Biochemist: The target is the ribosomal silencing factor RsfS from Chloroflexota: MAKARKAAADADRSALDVARRIVELAEDKKAADIVLLDLGGLTTLADYFVVCSGGSERQLDAIANGIVGGMRDEKIRPFGREGTPASHWVLVDFGIVIVHIFTPPEREFYQLEKHWSEAKTVLRVQ

The starting minibinder is: PSADEEVRALKDEIREELREAIREGDVKAIKKNVRRLANLILLSPSVADEELKKEVEEAYERYSQ

Predicted structure:
Amino acid sequence: MAKARKAAADADRSALDVARRIVELAEDKKAADIVLLDLGGLTTLADYFVVCSGGSERQLDAIANGIVGGMRDEKIRPFGREGTPASHWVLVDFGIVIVHIFTPPEREFYQLEKHWSEAKTVLRVQ
Amino acid sequence: PSADEEVRALKDEIREELREAIREGDVKAIKKNVRRLANLILLSPSVADEELKKEVEEAYERYSQ
């Protein structure tokens, strides 16, 4: 049954599959420097970060909406959303996968990858 | 406004919403706001102080069920 299989697939591999799909959706909106980090073993609050950049407030909005819309088409909705394109940072919380979308100056300010340098980089798309 | 100013203001707002949710016993609002604070802690160590981390950790363990 599709519903039961989807629930079973929502274990560890479902989180990774969700994260990989989010990376694809960010690519479709021309997000730059997309990184998928595996936080497993470092914190219990999230399993994956997807971090990426947009060049303008309009592109941050497009990336965030593309991810939310694309995941909604697959019946996966976020728990919440924080920040705004105007603040040059948008966070989309899918539960065990957290998406961060920055303009490059704000990404440089937070240095999320350096903060989480012990995390495994699952993939990087330039 | 910079992202840092947004995040700091957001931290204060969410903490107040969490305290109100706890006073009212609104478990759904508690879980939501604990998660929102946890996301800010994961983003920036400069946002989190020792008391905030402890508060979020305790609430997370108590209400994440």

All structures, and all effects on binding, are computed rather than measured.

In the first trial, what comes of giving the binder alanine in place of Val7 and asparagine in place of Leu43?

Structural biologist: Predicted binding is far weaker. Both original residues touch the target's Trp89, and Leu43 also meets its His100, Phe102 and Tyr110. The variant cannot be placed reliably, but losing hydrophobic bulk against these rings is a plausible cause.

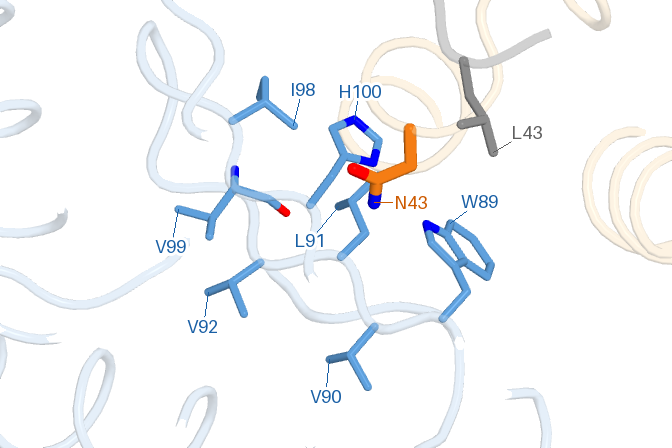
Asparagine in place of Leu43, overlaid on the earlier pose near target Trp89 and His100, with the old side chain gray, the new orange and target residues blue. Here and below, any dashes link polar atoms that lie close in one sampled model; the text goes by what most predictions agree on, which may be fewer bonds.

Biochemist: What about isoleucine in place of Glu6 and aspartate in place of Ser44?

Structural biologist: The ranking hardly moves, so neither is kept. Isoleucine retains the contact with target Ser87 but loses Trp89, while aspartate lies against target Tyr110 as serine does.

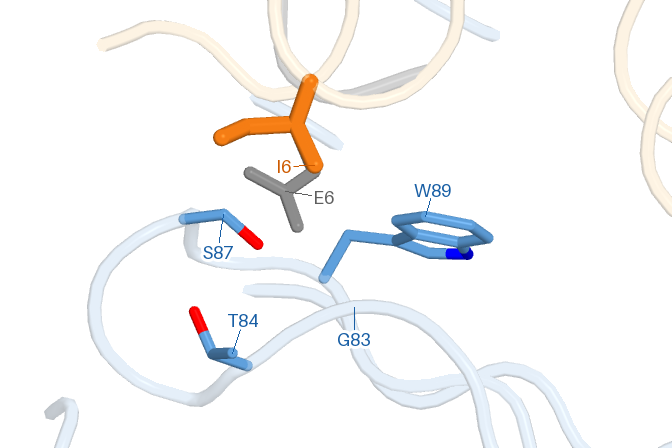
Isoleucine in place of Glu6, near target Ser87 and Trp89.

Biochemist: And methionine in place of Pro1, with isoleucine in place of Val7?

Structural biologist: That ranks lower than the starting design. Methionine gives up proline's faint contact with target Ala86 and Ser87. Isoleucine keeps target Trp89 and adds Tyr110, so the contacts don't readily explain the loss.

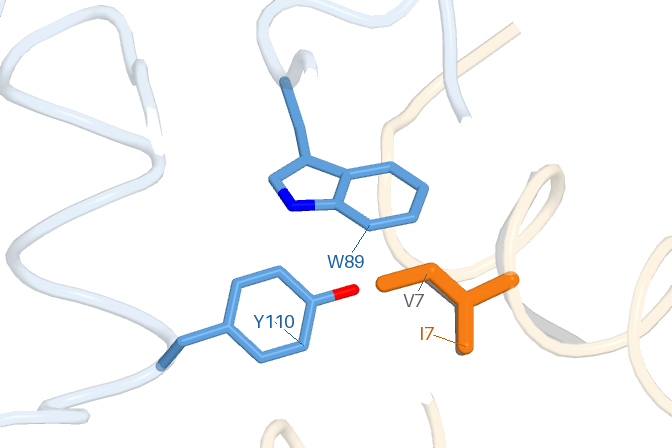
Isoleucine in place of Val7, with target Trp89 and Tyr110.

Biochemist: How does the binder fare with asparagine in place of Arg35 and isoleucine in place of Leu42?

Structural biologist: There is a large predicted loss. Arg35 forms a salt bridge with target Asp93 and hydrogen bonds to the target backbone at Leu45 and Gly95. Leu42 nestles among the target's Thr43, Leu45, Phe49 and Trp116. No dependable pose emerges for the variant. Asparagine is short and uncharged, and isoleucine branches nearer the backbone, so either could spoil the fit.

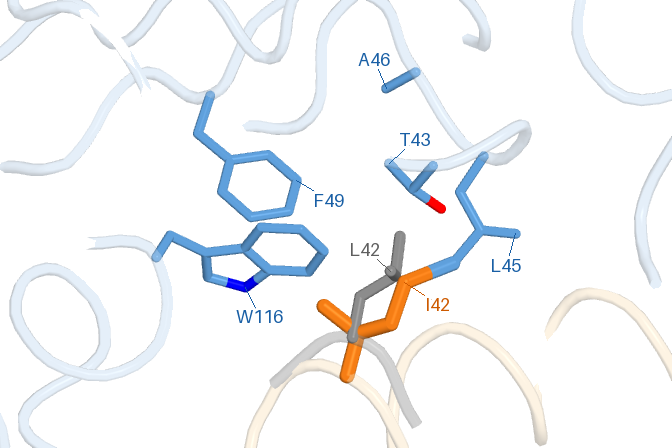
Isoleucine in place of Leu42, among target Thr43, Leu45, Phe49 and Trp116.

Biochemist: What does proline in place of Ala3 do, alongside isoleucine in place of Glu6?

Structural biologist: Predicted binding is about the same, and the starting design stays. Proline touches target Phe109 and Tyr110 but lacks alanine's backbone hydrogen bonds to Ser87 and Tyr110. Isoleucine again touches only target Ser87, and binder Val7 moves from the target's Trp89 to its Tyr110. The new contacts may offset those lost.

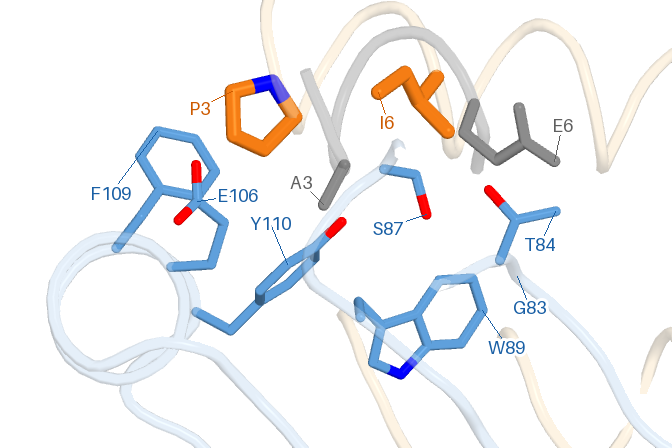
Proline in place of Ala3 and isoleucine in place of Glu6, near target Ser87, Trp89, Phe109 and Tyr110.

Biochemist: Suppose proline in place of Ala3 comes with proline in place of Asp49?

Structural biologist: Then the predicted effect is negative. Binder residue 3 loses target Ser87 and Trp89 and gains Phe109, while binder Asp4 loses its backbone hydrogen bond to target Tyr110. Position 49, in a binder loop, has no lasting target contact in either form. The previous trial tolerates similar changes, so the cause is unclear.

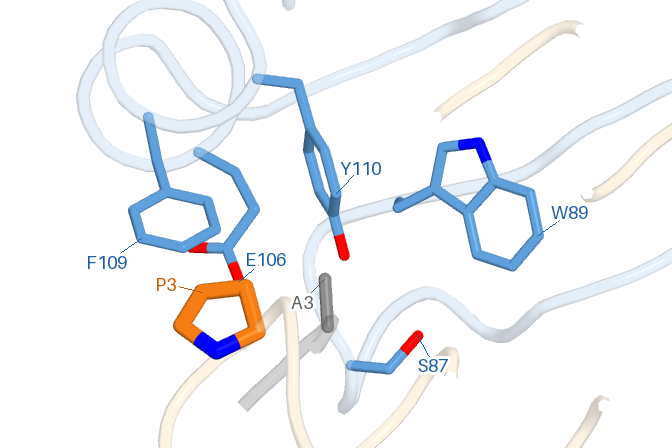
Proline in place of Ala3, near target Glu106, Phe109 and Tyr110.

Biochemist: What follows from isoleucine in place of Lys11 and asparagine in place of Ser44?

Structural biologist: Predicted binding is stronger, and this becomes the running best. Where serine rests on target Tyr110, asparagine meets target His115 and hydrogen bonds to it, which its longer amide side chain may make possible. The pose also shifts, bringing binder Ala3 and Glu6 against target Phe109 and costing Ala3 its backbone hydrogen bonds. Residue 11 has no stable target contact before or after, but it could still contribute.

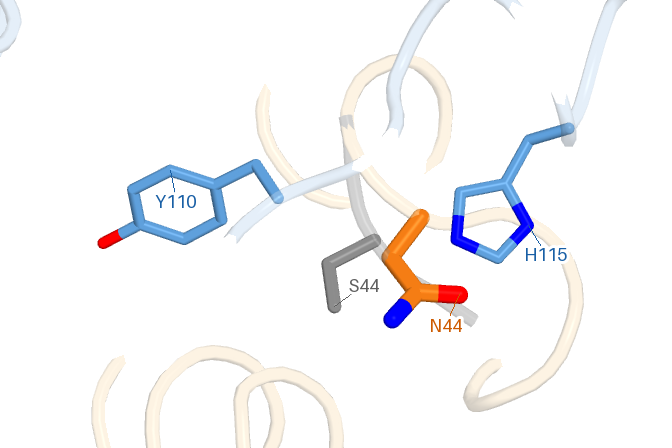
Asparagine in place of Ser44, with target Tyr110 and His115.

Biochemist: On that design, what about serine in place of Leu42 and leucine in place of Pro45?

Structural biologist: The pair ranks lower and is dropped. Serine preserves the backbone hydrogen bond to target Trp116 but loses leucine's packing against Thr43, Leu45, Phe49 and Trp116. The new leucine at binder position 45 trades target His115 and Trp116 for Tyr110. A small polar serine probably leaves a largely hydrophobic patch unfilled, though either mutation could be responsible.

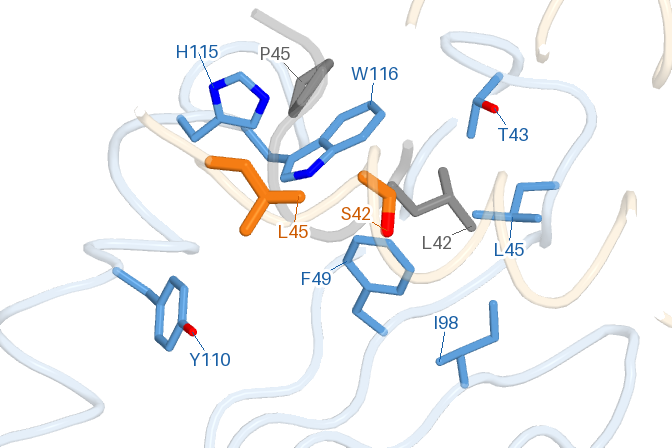
Serine in place of Leu42 and leucine in place of Pro45, near target Phe49, Tyr110, His115 and Trp116.

Biochemist: And phenylalanine in place of Arg35, with valine in place of Leu40?

Structural biologist: It ranks far below the running best. Leu40 only grazes target Trp89, whereas Arg35 pairs with target Asp93 and hydrogen bonds to the Gly95 backbone. The variant's position is too uncertain to read contacts from, but a phenylalanine side chain can do neither job, making it the likelier culprit.

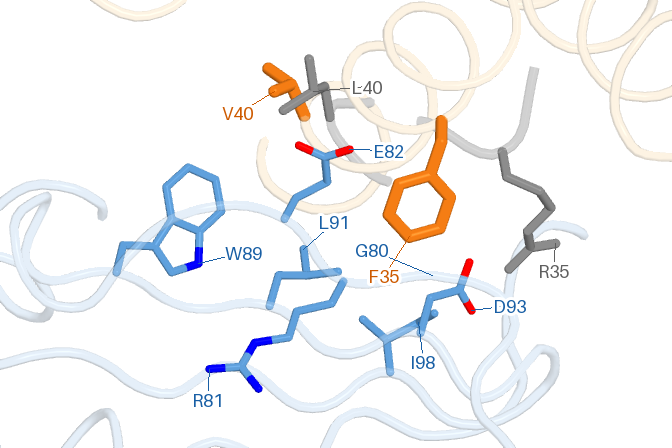
Phenylalanine in place of Arg35 and valine in place of Leu40, near target Glu82, Trp89 and Asp93.

Biochemist: How about arginine in place of Glu6 and phenylalanine in place of Leu43?

Structural biologist: The predicted effect is roughly neutral, so neither carries forward. Arginine turns a like-charge encounter with target Glu106 into a salt bridge. Phenylalanine keeps the target's Trp89, His100 and Tyr110 and adds Phe102 and Leu112. However, binder Arg35 loses its hydrogen bond to target Gly95, and binder Ala38 leaves target Leu45, perhaps cancelling those additions.

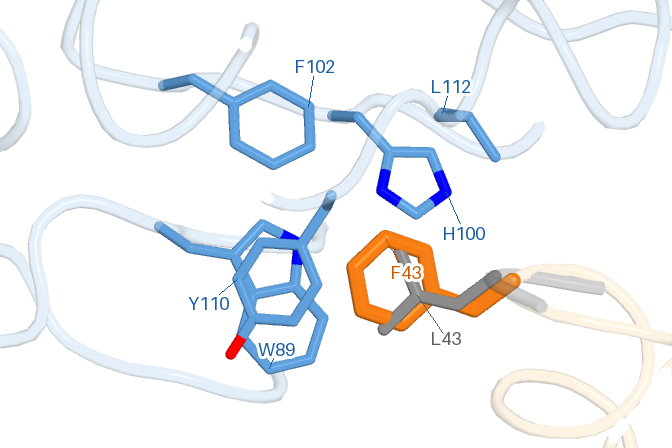
Phenylalanine in place of Leu43, among target Trp89, His100, Phe102, Tyr110 and Leu112.

Biochemist: At the same positions, what of leucine in place of Glu6 and alanine in place of Leu43?

Structural biologist: Predicted binding is much weaker. Leucine removes the like-charge pairing but loses target Phe109 and merely brushes Tyr110. Alanine reaches target Trp89 but not His100 or Tyr110. Together with the earlier trials, this suggests binder position 43 needs a large hydrophobic side chain.

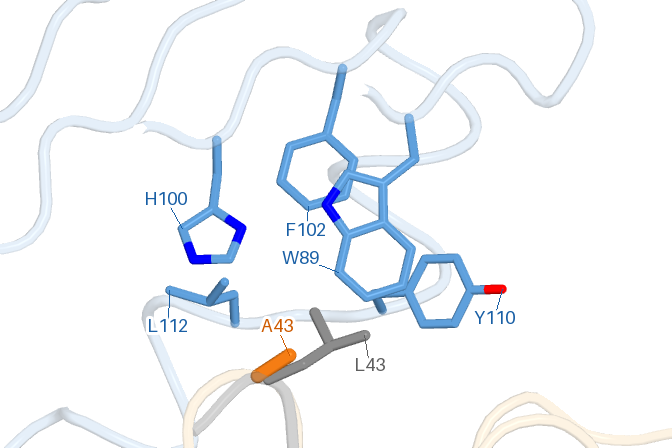
Alanine in place of Leu43, near target Trp89, His100 and Tyr110.

Biochemist: What happens with tyrosine in place of Leu18 and proline in place of Asp49?

Structural biologist: That brings a predicted gain, and both join the running best. Neither position engages the target consistently, before or after, so contacts offer no explanation. An effect on the binder's own first helix, or on the loop holding the proline, is conceivable.

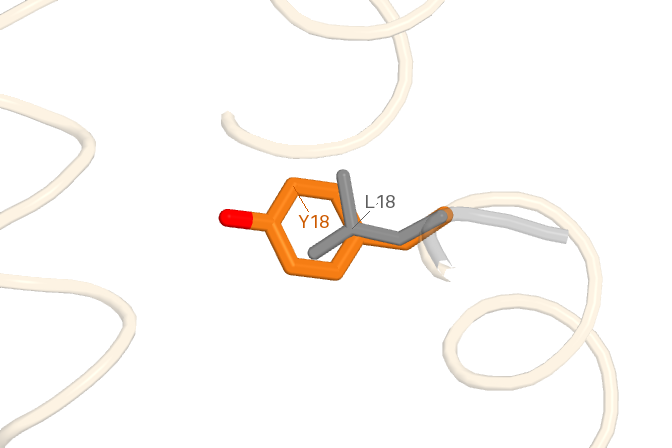
Tyrosine in place of Leu18, with no target residue close enough to draw.

Biochemist: And isoleucine in place of Ser2, with tyrosine in place of Ile14?

Structural biologist: The predicted effect is strongly negative. Binder residue 2 skims target Phe109 either way. Tyrosine reaches target Glu82 and hydrogen bonds to it, where Ile14 has no regular partner on the target. The contacts don't account for the loss, and an added hydrogen bond evidently guarantees nothing.

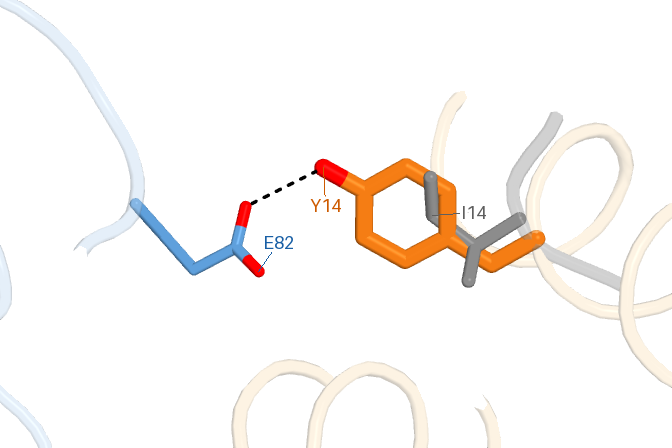
Tyrosine in place of Ile14, beside target Glu82.

Biochemist: What if leucine goes back in place of Tyr18, with aspartate in place of Glu51?

Structural biologist: The design ranks lower, so Tyr18 and Glu51 stay. Old and new residues alike lack persistent target contacts. The result fits an indirect benefit from the tyrosine, but the mutation in the binder's third helix prevents a firm assignment.

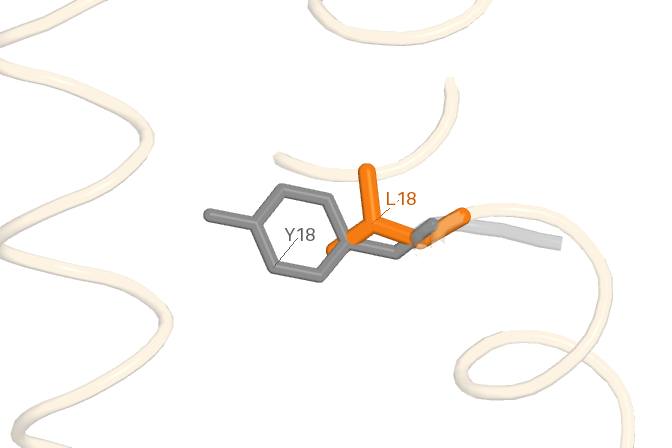
Leucine in place of Tyr18, with no target residue near enough to show.

Biochemist: How do arginine in place of Lys31 and alanine in place of Leu40 compare?

Structural biologist: They rank higher, giving a new running best. Neither new residue holds a target contact, and Leu40's light touch on target Trp89 disappears. Elsewhere, binder Leu10 gains target Trp89, binder Arg35 gains target Phe79, and binder Leu43 exchanges target Tyr110 for His100. The smaller alanine may let its neighbours settle, though its share can't be separated from arginine's.

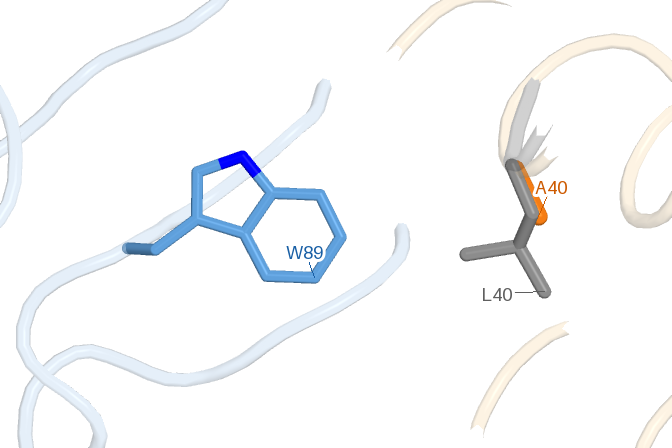
Alanine in place of Leu40, near target Trp89.

Biochemist: What about leucine in place of Asn44 and phenylalanine in place of Glu57?

Structural biologist: The predicted loss is large. Leucine still touches target His115, but its side chain cannot hydrogen bond. Binder residue 57 stays at the fringe, near target Thr44, and binder Tyr60 loses its hydrogen bond to the backbone of target Leu45. The missing polar contacts may explain the result, though neither mutation is tested alone.

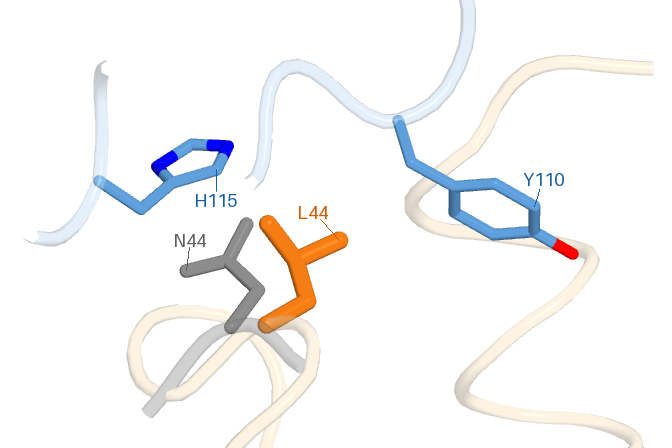
Leucine in place of Asn44, with target Tyr110 and His115.

Biochemist: Which design is best overall?

Structural biologist: The one carrying Ile11, Tyr18, Arg31, Ala40, Asn44 and Pro49, which ranks far higher than the start. Its sequence is: PSADEEVRALIDEIREEYREAIREGDVKAIRKNVRRLANAILLNPSVAPEELKKEVEEAYERYSQ

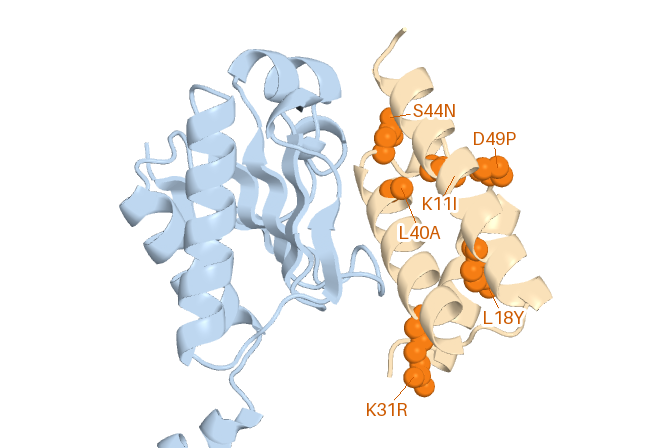
The final complex, with the target pale blue, the binder pale orange and side chains that differ from the start as orange spheres.

Biochemist: So what does this target want from a binder?

Structural biologist: The predictions favor a hydrophobic centre on the binder's second helix: leucine at 42 against the target's Leu45, Phe49 and Trp116, and leucine or possibly phenylalanine at 43 against its Trp89 and His100. From the first helix, Ala3, Glu6, Val7 and Leu10 cover the target's Phe109, Tyr110 and Trp89.

Around that centre they favor matched polar groups. Binder Arg35 and Asn39 engage target Asp93, binder Arg36 pairs with target Glu82, and binder Asn44 and Tyr60 hydrogen bond to the target's His115 and Leu45 backbone, respectively. Arg36, Asn39 and Tyr60 are never varied, so their roles rest on modelled contacts alone. Alanine suffices at binder position 40, and positions outside the interface can matter too.

Since the mutations come in pairs, the cautions are inferences, but the predictions argue against removing the binder's positive charge at 35, putting small or polar side chains at 42 or 43, or making 44 purely hydrophobic.